# Fitting a nanobody to an iron-sulfur cluster assembly protein

How can one binder cover greasy side chains while satisfying the charges and backbone groups beside them? This site on an iron-sulfur cluster assembly protein from Desmospora mixes all three. Burying nonpolar surface is generally favorable, but a polar group stripped of water needs a new partner.

Target sequence: MEVIIEPNTHQRLMECRPTTDAALRLAALHEGCGCGATLLYEMNWDLPQPDDLRQEVGSITVVVDRESALYFDSTLQVEHLPDANGFSLKSANQIYLSNTAL

Starting nanobody: QVQLVESGGGLVQAGGSLRLSCAASGFTSSKGIFWWYRQAPGKEREWVAAIYTNSDRSWYADSVKGRFTISRDNAKNTVYLQMNSLKPEDTAVYYCNVASLDSSREFLSYWGQGTQVTVSA

Predicted starting complex, target first:
């Protein structure tokens, strides 16, 4: 999985980052029972874990656990949304998060 | 029924090279991740490399970056680990793993039995 962060979005992420060792976690979580569970996506700051897939994008470390990695497309874009004061996470095929606060 | 079979392990002198293979029979998902893990005696199992089943995007642990290369051959349903500039610290049992989603998009993970790599000084 490759994460694309444009320079303006990167700057806003750096301003929001709570500590210098925090990583941007991308997660896919199951809600409800497995027979019809809704898949929820999250993007939030977290500490890296040993089994994370890790990517450095400028000064931002992006992490994803091995299970969540299967639910995301191979190329993702994180964008700052100035009018909504939040961030989006999407691929060419899907919007995972239309607006989330960091 | 998915089976993973590792091969290519053995004894090699430090500075040498080995190529591990993992044949994945019965695996039919177009989306997944192949992993190489290793476990040295008395240590926890650790990942060393990963590659998508459907792209060339790969990852390496810092301890092997620049020395190991993961690759795959989709026609043979096989993943490889080229290990160069081997060190005694690379001595371990190497395991192949494939992680994928089933038709209901539930997580599946399959492990091989492992192949021994021994690097002598």
């Amino acid at each position: 999985m490759e994460v694309i962060i444009e320079p303006n979005t990167h700057q806003r992420l750096m301003e929001c980052r709570p500590t210098t060792d925090a990583a941007l976690r991308l997660a896919a979580l199951h809600e409800g029972c497995g027979c019809g569970a809704t898949l929820l996506y999250e993007m939030n700051w977290d500490l890296p874990q040993p089994d994370d897939l890790r990517q450095e994008v400028g000064s931002i470390t992006v992490v994803v656990d091995r299970e969540s990695a299967l639910y995301f497309d191979s190329t993702l874009q994180v964008e700052h949304l100035p009018d909504a004061n939040g961030f989006s996470l999407k691929s060419a095929n899907q919007i995972y998060l239309s607006n989330t606060a960091l | 029924q998915v089976q993973l079979v590792e091969s290519g392990g053995g004894l090699v002198q430090a500075g040498g090279s080995l190529r591990l293979s993992c044949a994945a029979s019965g695996f039919t998902s177009s989306k997944g991740i192949f992993w190489w893990y290793r476990q040295a005696p008395g240590k926890e199992r650790e990942w060393v490399a990963a590659i998508y089943t459907n792209s060339d995007r790969s990852w390496y642990a810092d301890s092997v970056k620049g020395r190991f290369t993961i690759s795959r051959d989709n026609a043979k349903n096989t993943v490889y680990l080229q290990m160069n500039s081997l060190k005694p610290e690379d001595t371990a049992v190497y395991y192949c793993n494939v992680a994928s989603l089933d038709s209901s998009r539930e997580f599946l993970s399959y492990w091989g039995q492992g192949t021994q790599v021994t690097v002598s000084a």

All structures and effects here come from computation, with no experimental measurement. Numbering runs sequentially along each chain rather than following an antibody scheme.

At the start, binder Ile33, Leu101 and Phe107 gather around target Leu70, while binder Trp35 and Trp59 rest against target Leu53. Binder Tyr37 and Asn97 hydrogen-bond to target Arg66. Each trial mutates the template, the best nanobody so far, and its mutations carry forward only if it ranks higher.

## Trial 1

What happens on changing asparagine 97 to tryptophan and serine 100 to arginine, both in the binder's CDR3 loop?

Prediction: The variant ranks lower. Asn97 hydrogen-bonds to target Arg66 in the template, and Ser100 grazes target Leu70. The larger replacements may crowd the site, but the variant cannot be placed reliably.

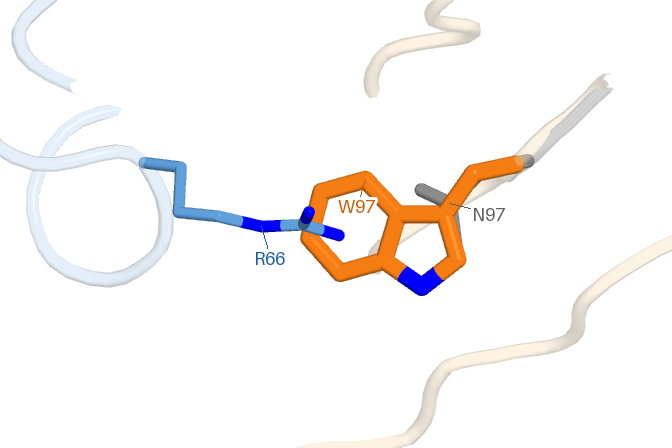
Asparagine 97 to tryptophan, overlaid on the template's pose, with the old side chain gray, the new one orange and target Arg66 blue. The close-ups each come from a single predicted structure, whose polar contacts are dashed; the text follows the consensus of the predictions, so the two can differ.

## Trial 2

What about tryptophan 59 to phenylalanine in CDR2, with serine 109 to aspartate in CDR3?

Prediction: This is a predicted gain and becomes the template. Where Ser109 hardly reaches target Arg66, Asp109 forms a salt bridge. Phe59 keeps contact with target Leu53, and binder Lys31 adds packing against target Leu70. Charge pairing plausibly helps, though neither mutation is tested alone.

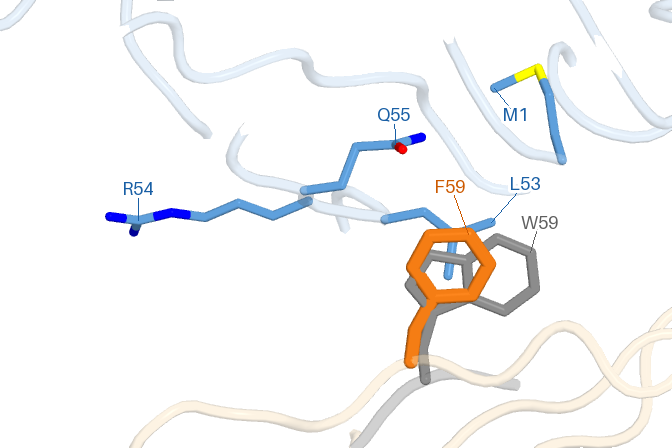
Tryptophan 59 to phenylalanine beside target Met1 and Leu53.

## Trial 3

How does the binder respond to arginine 57 to isoleucine and phenylalanine 107 to tyrosine?

Prediction: It is predicted to bind more tightly, and both mutations stay. Tyr107 preserves the ring's packing against target Glu67 and Leu70 while adding a hydrogen bond to target Arg66, a likely benefit of its hydroxyl. In CDR2, Ile57 trades hydrogen bonds with target Met1 and Gln55 for contact with target Ser74.

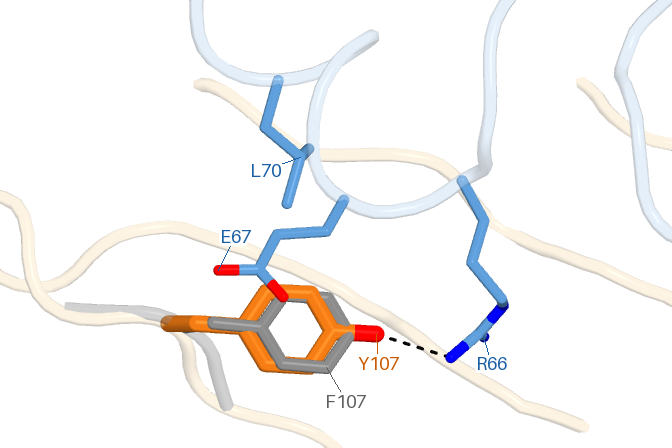
Phenylalanine 107 to tyrosine among target Arg66, Glu67 and Leu70.

## Trial 4

What follows from asparagine 97 to arginine with tyrosine 107 to phenylalanine?

Prediction: A large predicted loss follows, leaving no trustworthy binding geometry. Both original residues hydrogen-bond to target Arg66. Phenylalanine lacks the hydroxyl, and a second arginine could repel the target's.

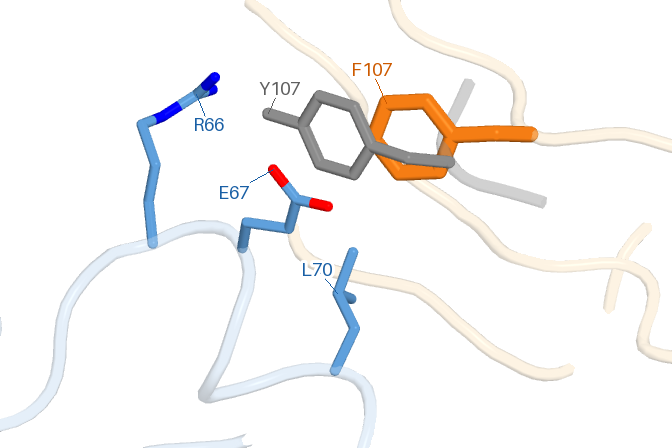
Tyrosine 107 to phenylalanine, overlaid on the template's pose near target Arg66, Glu67 and Leu70.

## Trial 5

Where do tyrosine 52 to threonine and arginine 105 to leucine leave the design?

Prediction: It ranks about level, so the template stands. Thr52 loses the tyrosine's hydrogen bond to target Met1, while binder Trp47 gains one to target Pro50 and binder Lys31 loses its polar contacts. Leu105 still bonds to target Tyr71 through its backbone, which needs no arginine side chain.

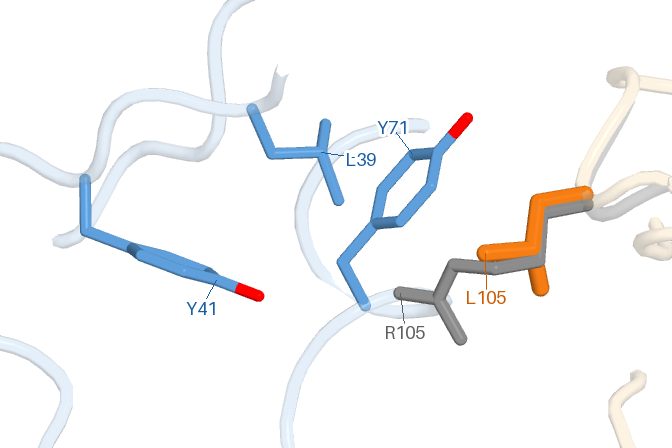
Arginine 105 to leucine near target Leu39, Tyr41 and Tyr71.

## Trial 6

What comes of combining phenylalanine 59 to tyrosine, asparagine 97 to histidine, arginine 105 to tyrosine and tyrosine 107 to glutamine?

Prediction: The combination ranks far lower, and its placement is uncertain. It replaces hydrogen-bond partners of target Arg66 and removes a ring from target Leu70, but no single mutation can be blamed.

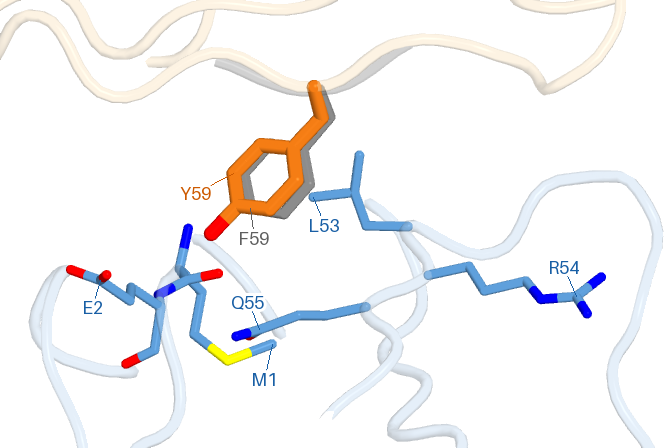
Phenylalanine 59 to tyrosine, overlaid on the template's pose near target Met1 and Leu53.

## Trial 7

How about isoleucine 57 to valine with serine 100 to proline?

Prediction: The pair is predicted to diminish binding sharply, and no dependable complex emerges. Valine shortens a side chain lying against target Ser74. Proline restricts the backbone and may distort CDR3 near target Leu70.

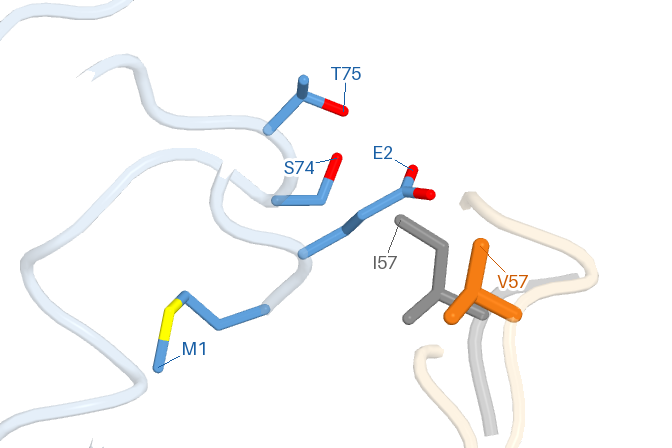
Isoleucine 57 to valine, overlaid on the template's pose near target Met1, Glu2 and Ser74.

## Trial 8

What is the effect of asparagine 97 to serine and serine 100 to tyrosine?

Prediction: The design ranks lower. Ser97 still bonds to target Arg66, and Tyr100 only brushes target Leu70. However, binder Arg105 and Tyr107 lose their hydrogen bonds to target Tyr71 and Arg66, respectively, suggesting a disturbance along the loop.

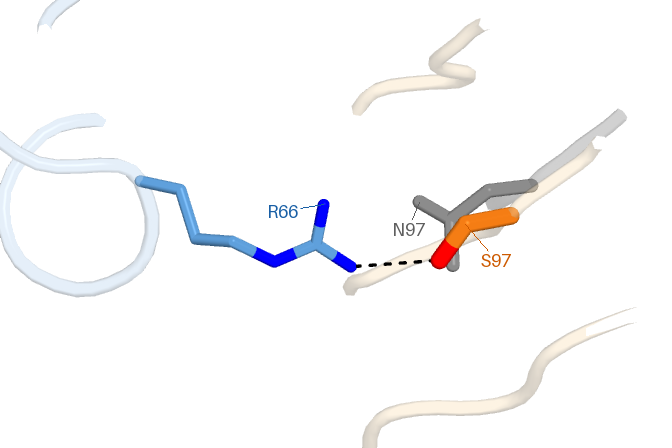
Asparagine 97 to serine beside target Arg66.

## Trial 9

How do phenylalanine 59 to tyrosine and aspartate 109 to asparagine fare?

Prediction: The variant is predicted to bind much more weakly. Tyr59 keeps its packing and adds a hydrogen bond to the backbone of target Met1, but neutral Asn109 loses the salt bridge to target Arg66. Together with trial 2, this suggests that the negative charge matters.

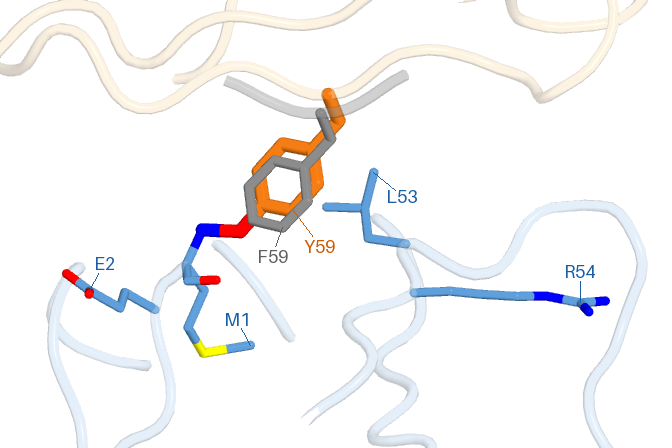
Phenylalanine 59 to tyrosine beside target Met1 and Leu53.

## Trial 10

What if serine 100 to alanine accompanies tyrosine 107 to asparagine?

Prediction: The result ranks far lower. Asn107 hydrogen-bonds to target Tyr71 but gives up the tyrosine's contacts with target Arg66, Glu67 and Leu70, and binder Arg105 loses its backbone bond. Ala100 remains peripheral. Extra packing by binder Ile33 and Ala99 apparently cannot compensate.

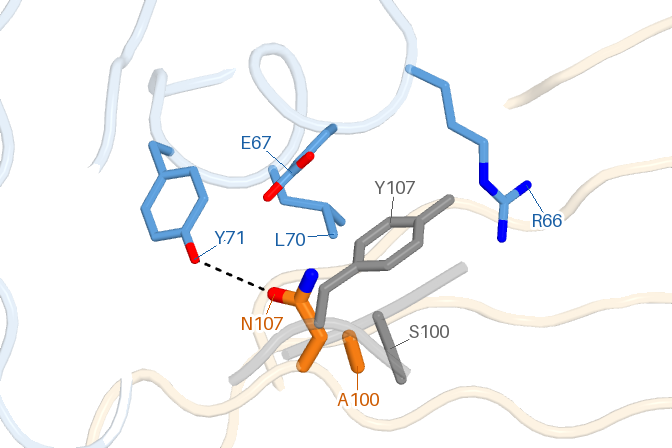
Tyrosine 107 to asparagine and serine 100 to alanine near target Arg66, Leu70 and Tyr71.

## Trial 11

What do alanine 99 to valine and leucine 101 to glycine do?

Prediction: They bring a large predicted loss, with the new contacts unresolved. Glycine removes the side chain covering target Leu70 and Tyr71 and may loosen CDR3. Valine adds bulk near target Arg66 and Leu70.

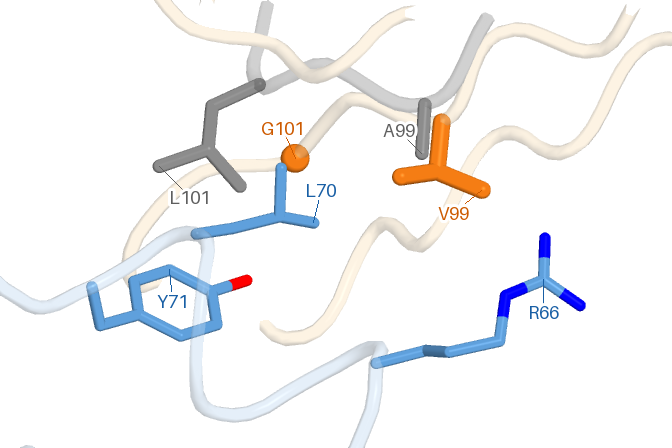
Leucine 101 to glycine and alanine 99 to valine near target Arg66, Leu70 and Tyr71.

## Trial 12

What about glycine 32 to proline in CDR1 and tyrosine 52 to histidine in CDR2?

Prediction: This variant ranks far lower and finds no convincing orientation. Proline may strain the loop near target Leu70, while histidine may not reproduce the tyrosine's contacts with target Met1 and Ser74.

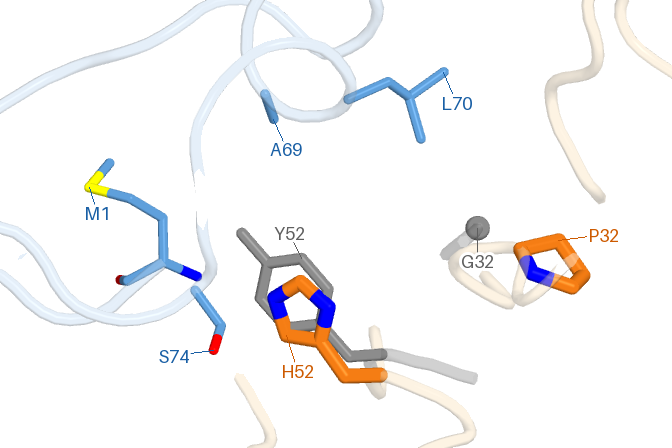
Tyrosine 52 to histidine and glycine 32 to proline, overlaid on the template's pose near target Met1, Leu70 and Ser74.

## Trial 13

How does isoleucine 33 to threonine combine with tyrosine 107 to phenylalanine?

Prediction: Predicted binding falls steeply, and the geometry is uncertain. Both template residues contact target Leu70. Threonine plausibly covers that greasy side chain less well, and phenylalanine cannot keep the hydrogen bond to target Arg66.

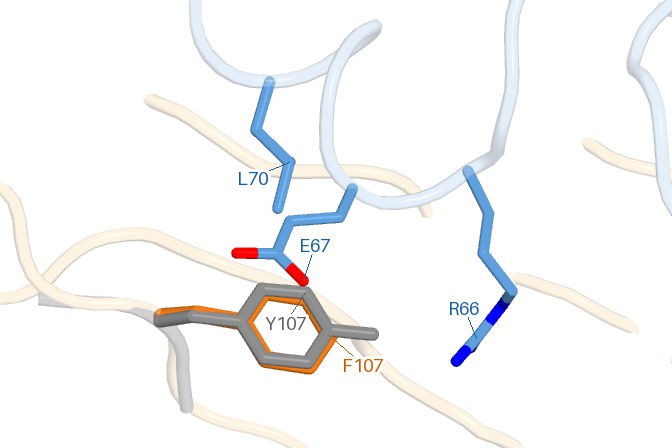
Tyrosine 107 to phenylalanine beside target Arg66, Glu67 and Leu70.

## Trial 14

What results from leucine 101 to aspartate and arginine 105 to glutamate?

Prediction: The design ranks far lower, without a reliable fit. Asp101 would put a charge where leucine covers target Leu70 and Tyr71. Since position 105 accepts leucine in trial 5, Asp101 is the likelier cause, though Glu105 may contribute.

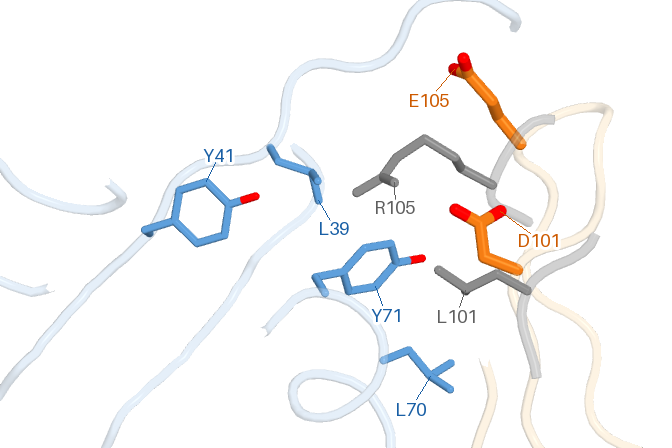
Arginine 105 to glutamate and leucine 101 to aspartate near target Leu70 and Tyr71.

## Trial 15

What happens with tyrosine 52 to glutamate and serine 100 to valine?

Prediction: The pair is predicted to boost binding and enters the template. Glu52 keeps the hydrogen bond to the backbone of target Met1 and replaces ring packing with a hydrogen bond to target Ser74. Val100, like serine, only skims target Leu70. The new bond may help, although binder Lys31 loses a salt bridge to target Asp73.

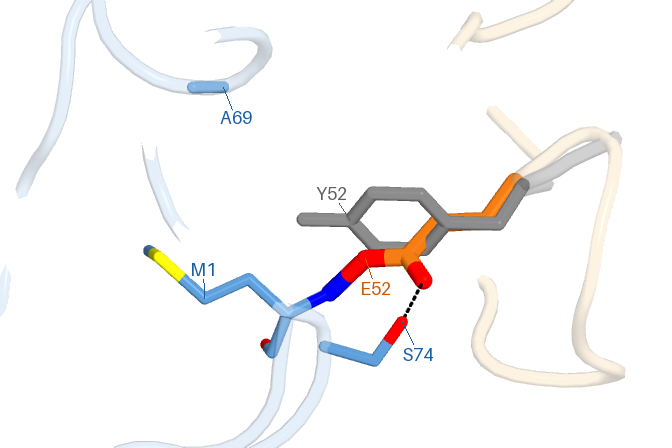
Tyrosine 52 to glutamate among target Met1, Ala69 and Ser74.

## Trial 16

What comes of glycine 32 to alanine, serine 58 to threonine, phenylalanine 59 to tryptophan and glutamate 106 to aspartate?

Prediction: The variant ranks higher and becomes the template. Trp59 covers target Met1 and Leu53 as phenylalanine does, and the other mutated residues make little or no contact. Binder Ile33 gains packing against target Ala69, but the contacts do not clearly explain the gain.

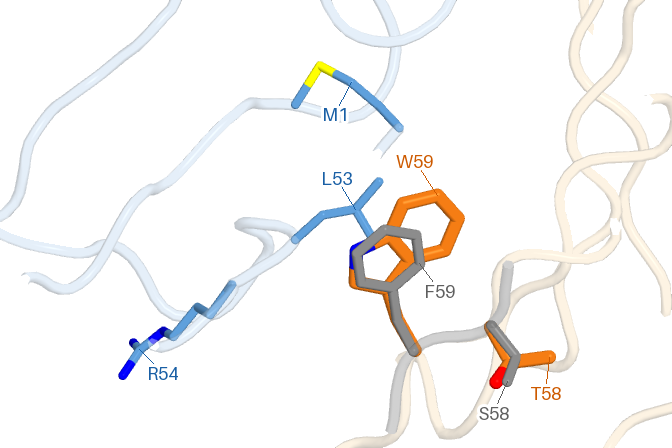
Phenylalanine 59 to tryptophan and serine 58 to threonine, with target Met1, Leu53 and Arg54.

## Trial 17

How do isoleucine 33 to threonine and asparagine 97 to arginine fare together?

Prediction: They give a large predicted loss and no credible arrangement on the target. Threonine shrinks the nonpolar side chain against target Ala69 and Leu70, and arginine would bring positive charge beside target Arg66.

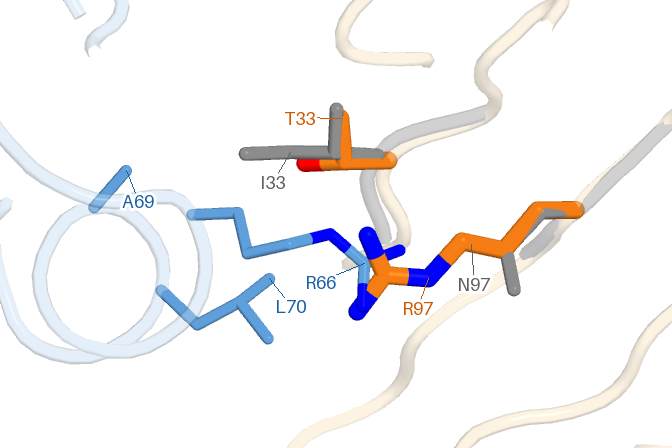
Isoleucine 33 to threonine and asparagine 97 to arginine, overlaid on the template's pose near target Arg66, Ala69 and Leu70.

## What this target wants

The best design comes from trial 16 and ranks far above the start, with a confidently modelled interface. It accumulates the mutations of trials 2, 3, 15 and 16, with position 59 returning to tryptophan.

Final nanobody: QVQLVESGGGLVQAGGSLRLSCAASGFTSSKAIFWWYRQAPGKEREWVAAIETNSDITWYADSVKGRFTISRDNAKNTVYLQMNSLKPEDTAVYYCNVAVLDSSRDYLDYWGQGTQVTVSA

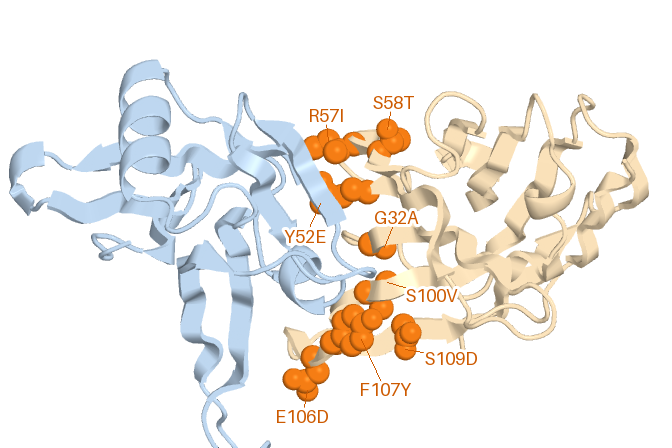
The final complex, with the target pale blue, the binder pale orange and side chains that differ from the start as orange spheres.

The predictions favor surrounding target Arg66 with polar partners: a negative charge from binder Asp109 and hydrogen bonds from binder Tyr37, Asn97 and Tyr107. Over target Leu70 and its neighbors, they favor nonpolar cover from binder Ile33, Leu101 and the Tyr107 ring. Aromatic residues at binder positions 35, 47 and 59 cover target Leu53, while binder Glu52 hydrogen-bonds to target Met1 and Ser74.

Because mutations always come in groups, individual preferences remain inferences. The predictions disfavor bulk or positive charge at binder position 97, neutralizing position 109, replacing Tyr107, small or polar residues at 33 and 101, and proline at 32 or 100.